# Reshaping a nanobody against a Schistosoma EF-hand protein

A lone tyrosine is the only aromatic residue at this site on an EF-hand domain-containing protein from Schistosoma. Around it lie leucines, isoleucines and a few basic side chains, mostly on helices. Nothing here was measured: both the complexes and the verdicts on binding came from computation.

Target, possibly one domain of the protein: MSNKEALIRLFHKLDESGDGIISCDELYSGLSKAGVSSTVIKKIMDRLDLNGDGKVTFSEYEIAIGINNN

Starting nanobody, numbered sequentially along its chain: QVQLVESGGGLVQAGGSLRLSCAASGSDLSDYNLGWYRQAPGKERELVAAINPVGTTNYADSVKGRFTISRDNAKNTVYLQMNSLKPEDTAVYYCNFAHLLLLFLGLGEDGYWGKGTPVTVSS

Modelled complex:
């Protein structure tokens, strides 16, 4: 419940459009509001965007942070 | 930019209590993991306690039952209540605020760290 639920809530919070995809703009906007520096946001994006297309699907998010326990 | 202000340290006799506070300004930190670390002279910095956004806590074995971490999201503040203090608890205590994504992507070192507050427990 604890970390997995918090990370799922976080995805939906960042996905302001609600389309199941966090855009580059949504990620930068959301993390910047949370006080994360732009340099660190770039590191986060590089690790989340597994296919390099500038978008983070829920599937990519789950894989990158390990909430599926594969 | 997040600025961290630690307080509550000092000198205390063994068996005594201290309450550490670490307040952050500037941003909504509700999705942050908050924690306390300590470093004694000549030793590696070690985790003391952490609390995640939903209130789940984790403690070092050496402090379980004596220390309690808590958070107040409205104030962006983490607390460490330290009871039954021992000379072995003597260290500089650092608060750490790390966004959940930093932790789970292996970027925890890029979070925010306090400057440290010394705690000395005398016998």

In the starting model, the nanobody's CDR3 laid L100, L101, L102, F104, L105 and L107 across the target's nonpolar surface, with L101 reaching that tyrosine, Y61. CDR1 lay by target K13 and A34, and CDR2 near the target's N-terminus. Each candidate was compared with the parent sequence, meaning the best design up to that point. All swaps were in the nanobody.

## D28N and D110E

D28N with D110E had little predicted consequence for complex formation. In CDR3, the longer glutamate kept the salt bridge to target K43 and the contact with V40, suggesting that either acid could serve. Position 28 in CDR1 only grazed the target before and after. The parent sequence stayed.

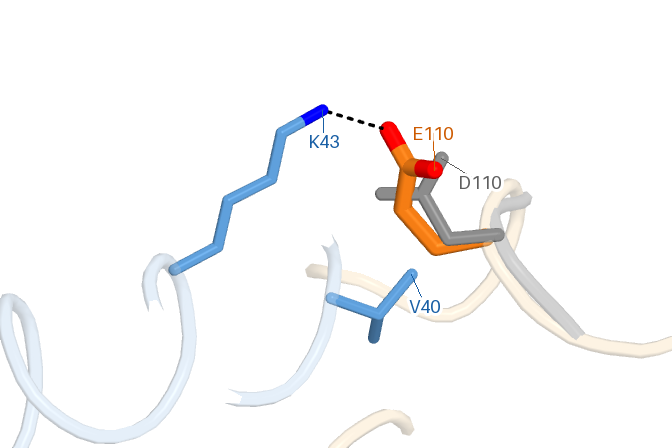
D110E beside target V40 and K43, with the old side chain gray, the new one orange and target residues blue. Here and below, any dashes link polar atoms that lie close in one sampled model; some don't hold up in repeat predictions, and the text doesn't count them.

## L29S, L100M and F104V

L29S, L100M and F104V were worth a look because together they improved predicted binding. In CDR3, M100 kept target L7 and traded A6 for N3, while the smaller V104 gave up N3 but held L7 and I65. In CDR1, S29 lost the leucine's faint touch on target A34. These contacts did not explain the gain, and all three swaps were carried forward.

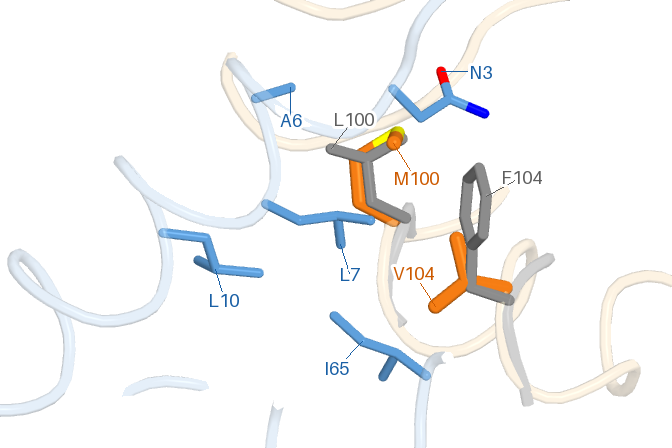
F104V and L100M with target N3, A6, L7, L10 and I65.

## D28I and N52Y

With the parent sequence as the baseline, D28I and N52Y raised predicted affinity. I28 only brushed target A34 and G35, and Y52 in CDR2 lost the asparagine's hydrogen bond to target N3.

Nearby, however, nanobody S29 settled against target A34 with a backbone-to-backbone hydrogen bond, and Y32 gained a bond to the backbone of target G35. A reseated CDR1 may have outweighed the contacts lost by nanobody V2, D31 and P53. Both swaps entered the parent sequence.

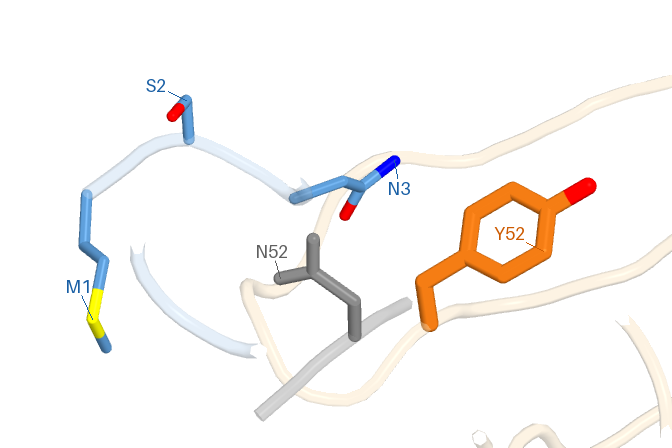
N52Y near target M1, S2 and N3.

## D31N and Y52H

For D31N with Y52H, the predicted call was much worse. H52 restored a hydrogen bond to target N3, but neutral N31 in CDR1 lost the salt bridge to target K13. The charge pair was plausibly the more valuable interaction, although the swaps were not tested separately. Neither was kept.

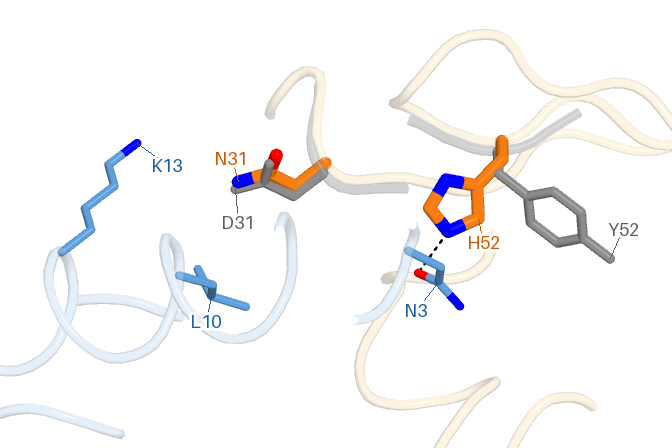
D31N and Y52H with target N3, L10 and K13.

## Y32Q and L102V

Y32Q with L102V brought a large predicted loss in complex formation. The candidate could not be placed reliably, so only its former contacts were informative. Y32 had hydrogen-bonded to the target backbone at A34, G35 and V36, while L102 had rested on V40 and I44. Glutamine lacks the ring and valine has less reach, so either could have loosened the fit. The parent sequence stayed.

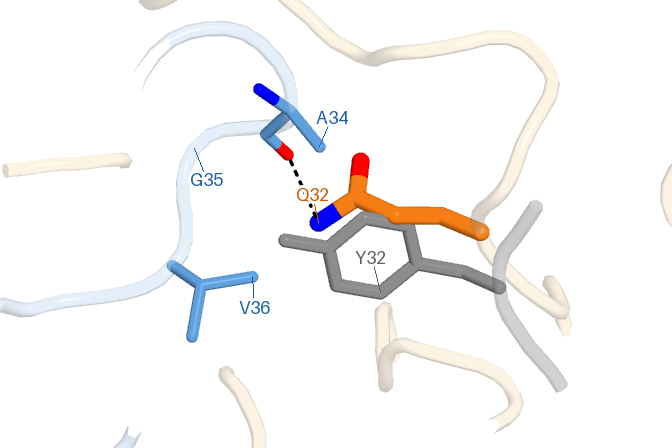
Y32Q beside target A34, G35 and V36.

## L101Y and L102Q

L101Y and L102Q merited a look because they severely impaired predicted binding, leaving no trustworthy complex. L101 had nestled among target L10, L31, I44 and Y61, next to L102. Both swaps brought polar groups to an oily surface, where shedding water was probably costly, and tyrosine added bulk. They were discarded.

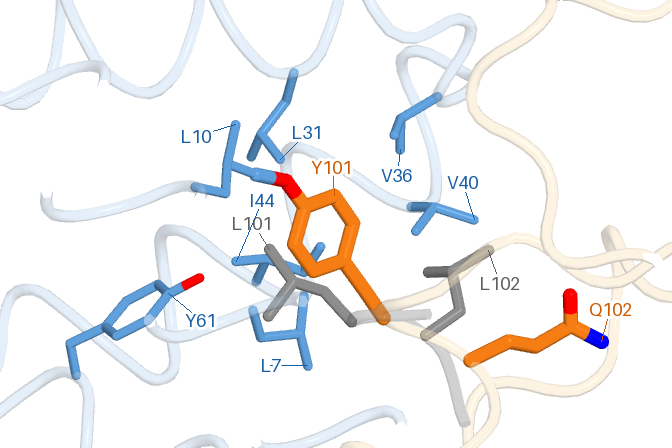
L101Y and L102Q with target L7, L10, L31, V36, V40, I44 and Y61.

## I28D and M100P

Against the parent sequence, I28D and M100P sharply lowered predicted affinity. M100 had by now spanned target A6, L7 and L10, whereas proline, short and restrictive to the backbone, reached only L7. With aspartate back at 28, the bonds from nanobody S29 to target A34 and from Y32 to G35 also disappeared. Both loops may therefore have contributed, and neither swap was kept.

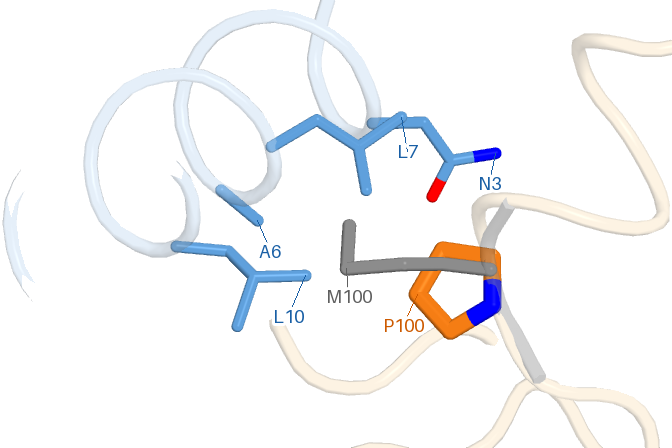
M100P with target N3, A6, L7 and L10.

## Y32M and D110R

The computed call on Y32M with D110R was far worse, with no dependable binding geometry. Methionine could not offer the tyrosine hydroxyl to the target's A34–V36 loop. Arginine put a positive charge where an acid had paired with target K43, probably turning attraction into repulsion. The candidate was dropped.

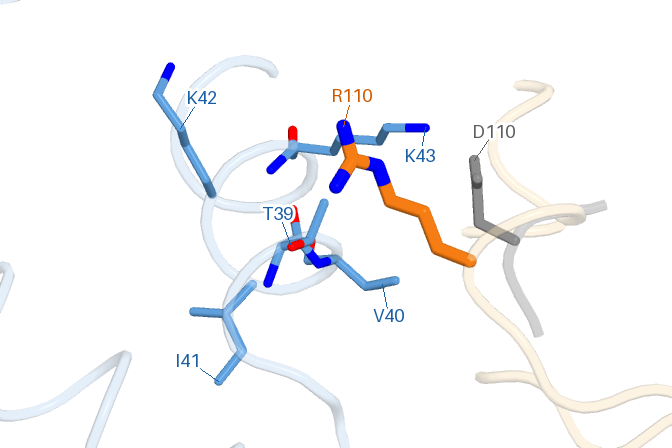
D110R, overlaid on the parent's pose, with target T39, V40, I41, K42 and K43.

## T56V and L105Y

The predicted consequence of T56V with L105Y was a heavy loss, and the nanobody's placement became uncertain. T56 in CDR2 had only skimmed target N3, whereas L105 had fitted among I44, R47, L48 and A64. Crowding by the rigid tyrosine ring was thus the likelier cause. The parent sequence stayed.

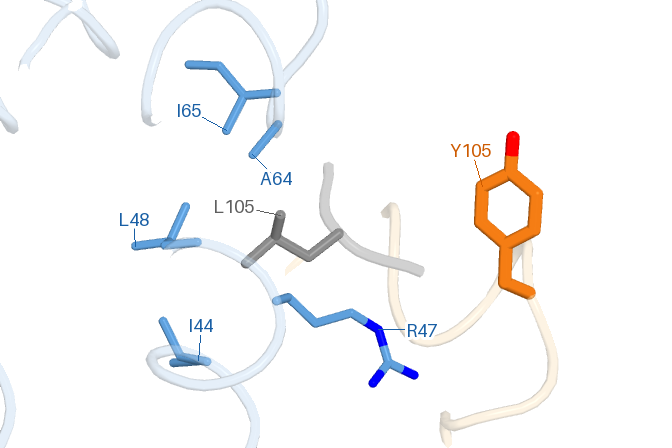
L105Y, overlaid on the parent's pose, with target I44, R47, L48, A64 and I65.

## I28D, M100P and V104F

I28D, M100P and V104F deserved a look because they greatly weakened predicted binding. The first two had already fared badly together, and adding phenylalanine where valine had met target L7 and I65 left no reliable pose. The starting design had accommodated F104, so any harm from the ring probably depended on its neighbors. None was kept.

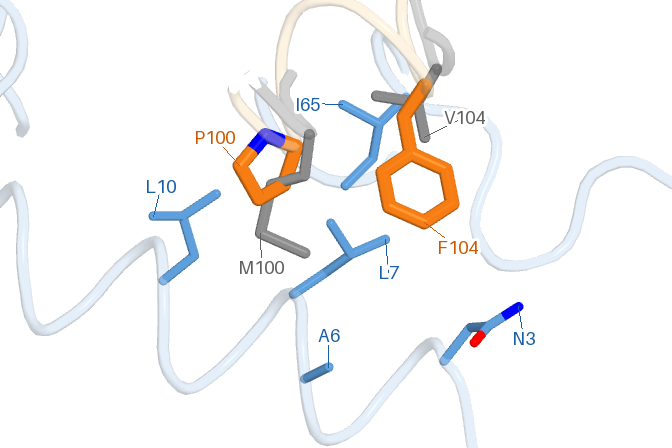
V104F and M100P with target N3, A6, L7, L10 and I65.

## S29Q, L101F and D110N

Relative to the parent sequence, S29Q, L101F and D110N cut predicted affinity steeply, and no convincing complex emerged. Glutamine enlarged a residue lying close against target A34, phenylalanine put a ring into the hollow by target Y61, and asparagine removed the charge facing target K43. Any of these could have been responsible, and all were discarded.

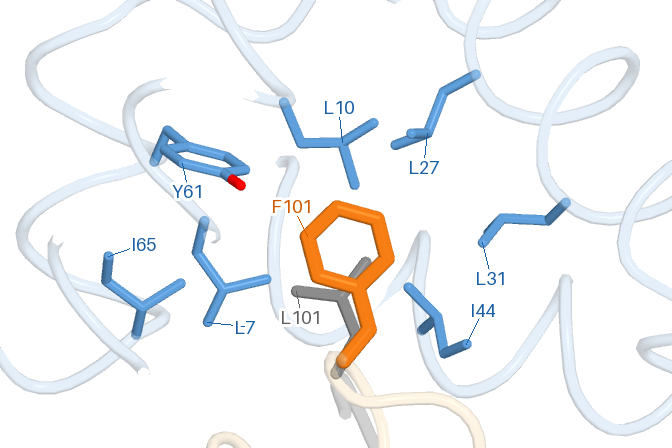
L101F among target L7, L10, L27, L31, I44, Y61 and I65.

## I28H and L107V

For I28H with L107V, the modelled call was much worse. V107 still met target K43, I44 and R47, and H28 gained a backbone bond to target K33. Yet nanobody S29 again lost its hold on target A34, and Y32 its bond to G35. This echoed I28D and hinted that isoleucine helped position CDR1, though the shorter valine may also have cost something. The parent sequence stayed.

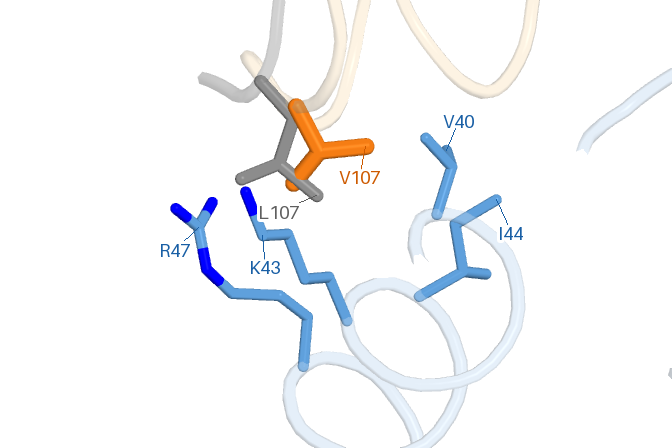
L107V with target V40, K43, I44 and R47.

## H99L and L101I

H99L with L101I produced a large predicted loss in complex formation. In CDR3, H99 had touched target L10, L31 and V36, but leucine kept only V36. I101 gained target L7 and lost L31, while nanobody M100 slipped off A6 and L10. Both replacements were nonpolar, suggesting that shape mattered as well as hydrophobicity. Neither was kept.

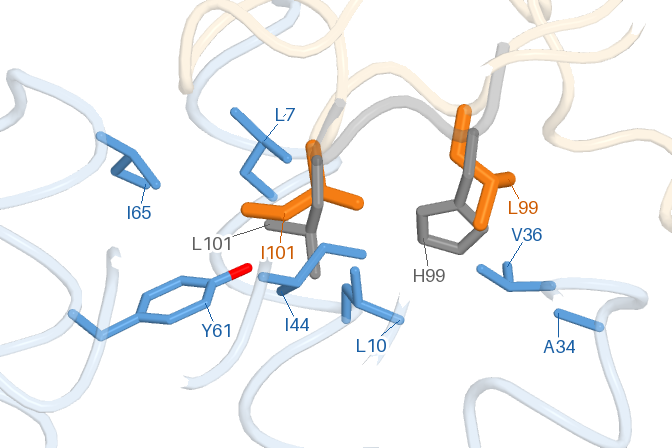
L101I and H99L with target L7, L10, A34, V36, I44, Y61 and I65.

## L101W, L102W and L107Y

L101W, L102W and L107Y were worth examining because they badly impaired predicted binding, leaving the pose unresolved. All three leucines had touched target I44, and large rings converging there probably could not fit. The candidate was dropped.

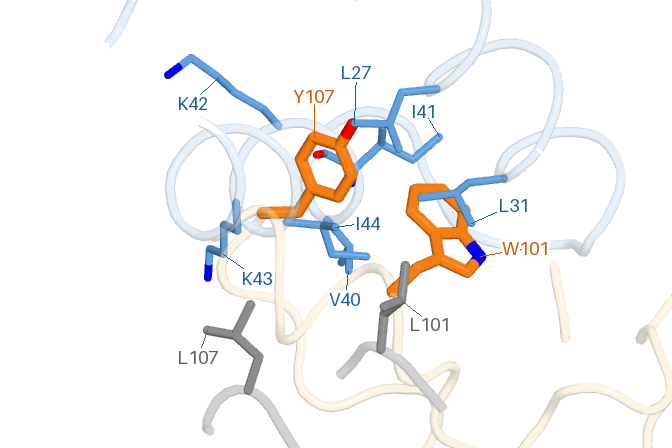
L101W and L107Y, overlaid on the parent's pose, with target L27, L31, V40, I41, K42, K43 and I44.

## L103R and G108A

Taking the parent sequence as the baseline, L103R and G108A raised predicted affinity. Neither CDR3 position had touched the target consistently, and afterward R103 merely grazed target N3, so contacts did not explain the gain. Arginine may have suited an exposed position, or alanine may have steadied the loop. Both were carried forward.

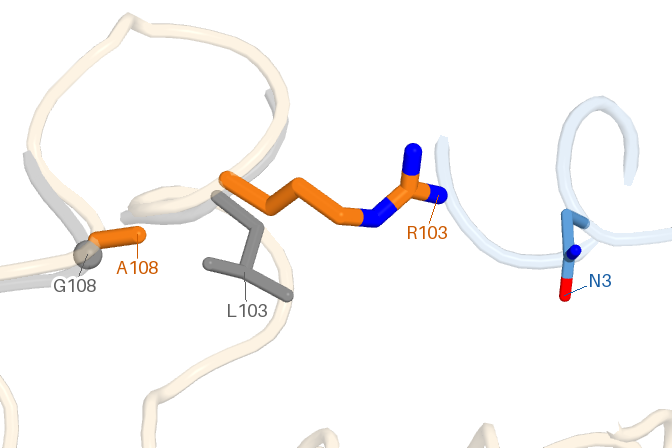
L103R and G108A with target N3.

## S29L and H99D

The predicted call on S29L with H99D was far worse, with no credible placement. Aspartate brought a charge to where histidine had lain against target L31 and V36, likely a costly burial. Leucine had occupied position 29 originally, but may no longer have fitted with CDR1 closer to target A34. The parent sequence stayed.

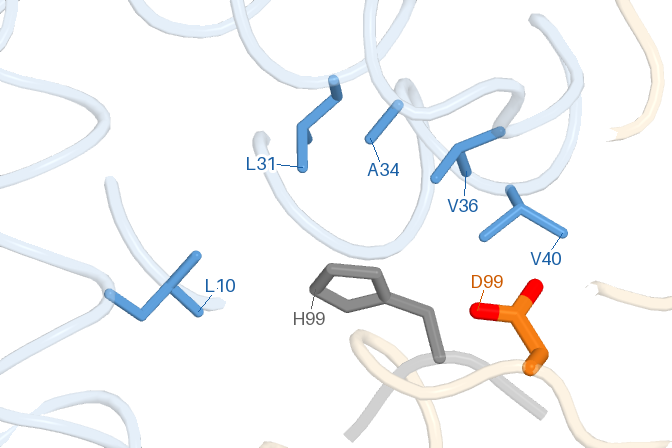
H99D with target L10, L31, A34, V36 and V40.

## The resulting design

The best design carried D28I, L29S, N52Y, L100M, L103R, F104V and G108A. It was predicted to bind far better than the start, with a confidently modelled interface.

Final sequence: QVQLVESGGGLVQAGGSLRLSCAASGSISSDYNLGWYRQAPGKERELVAAIYPVGTTNYADSVKGRFTISRDNAKNTVYLQMNSLKPEDTAVYYCNFAHMLLRVLGLAEDGYWGKGTPVTVSS

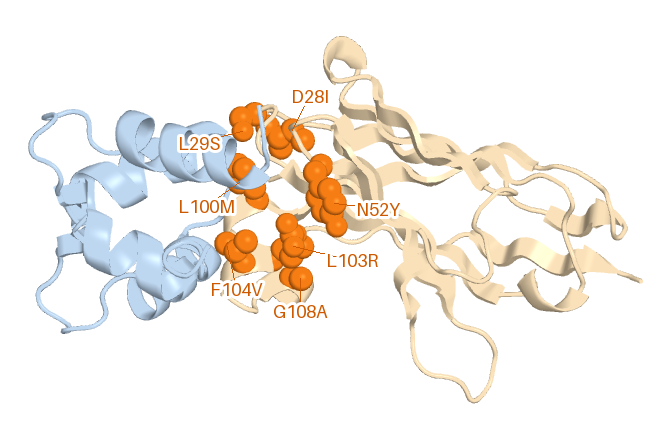
The final complex, with the target pale blue, the nanobody pale orange and side chains that differ from the start as orange spheres.

## What the target wants

The predictions favored a nonpolar CDR3 face of moderate bulk: leucines at nanobody positions 101, 102, 105 and 107 around target I44, M100 and V104 by target L7, and H99 against target L31 and V36. At the edges, they favored D31 opposite target K13 and either acid at 110 opposite K43. In CDR1, they favored Y32 and a small S29 bonding to the target's A34–V36 backbone, with I28 alongside.

They disfavored candidates with aromatic or polar replacements for those leucines, proline at 100, aspartate at 99, or loss of either salt bridge. Because swaps always came in groups, these preferences remain inferences about individual positions.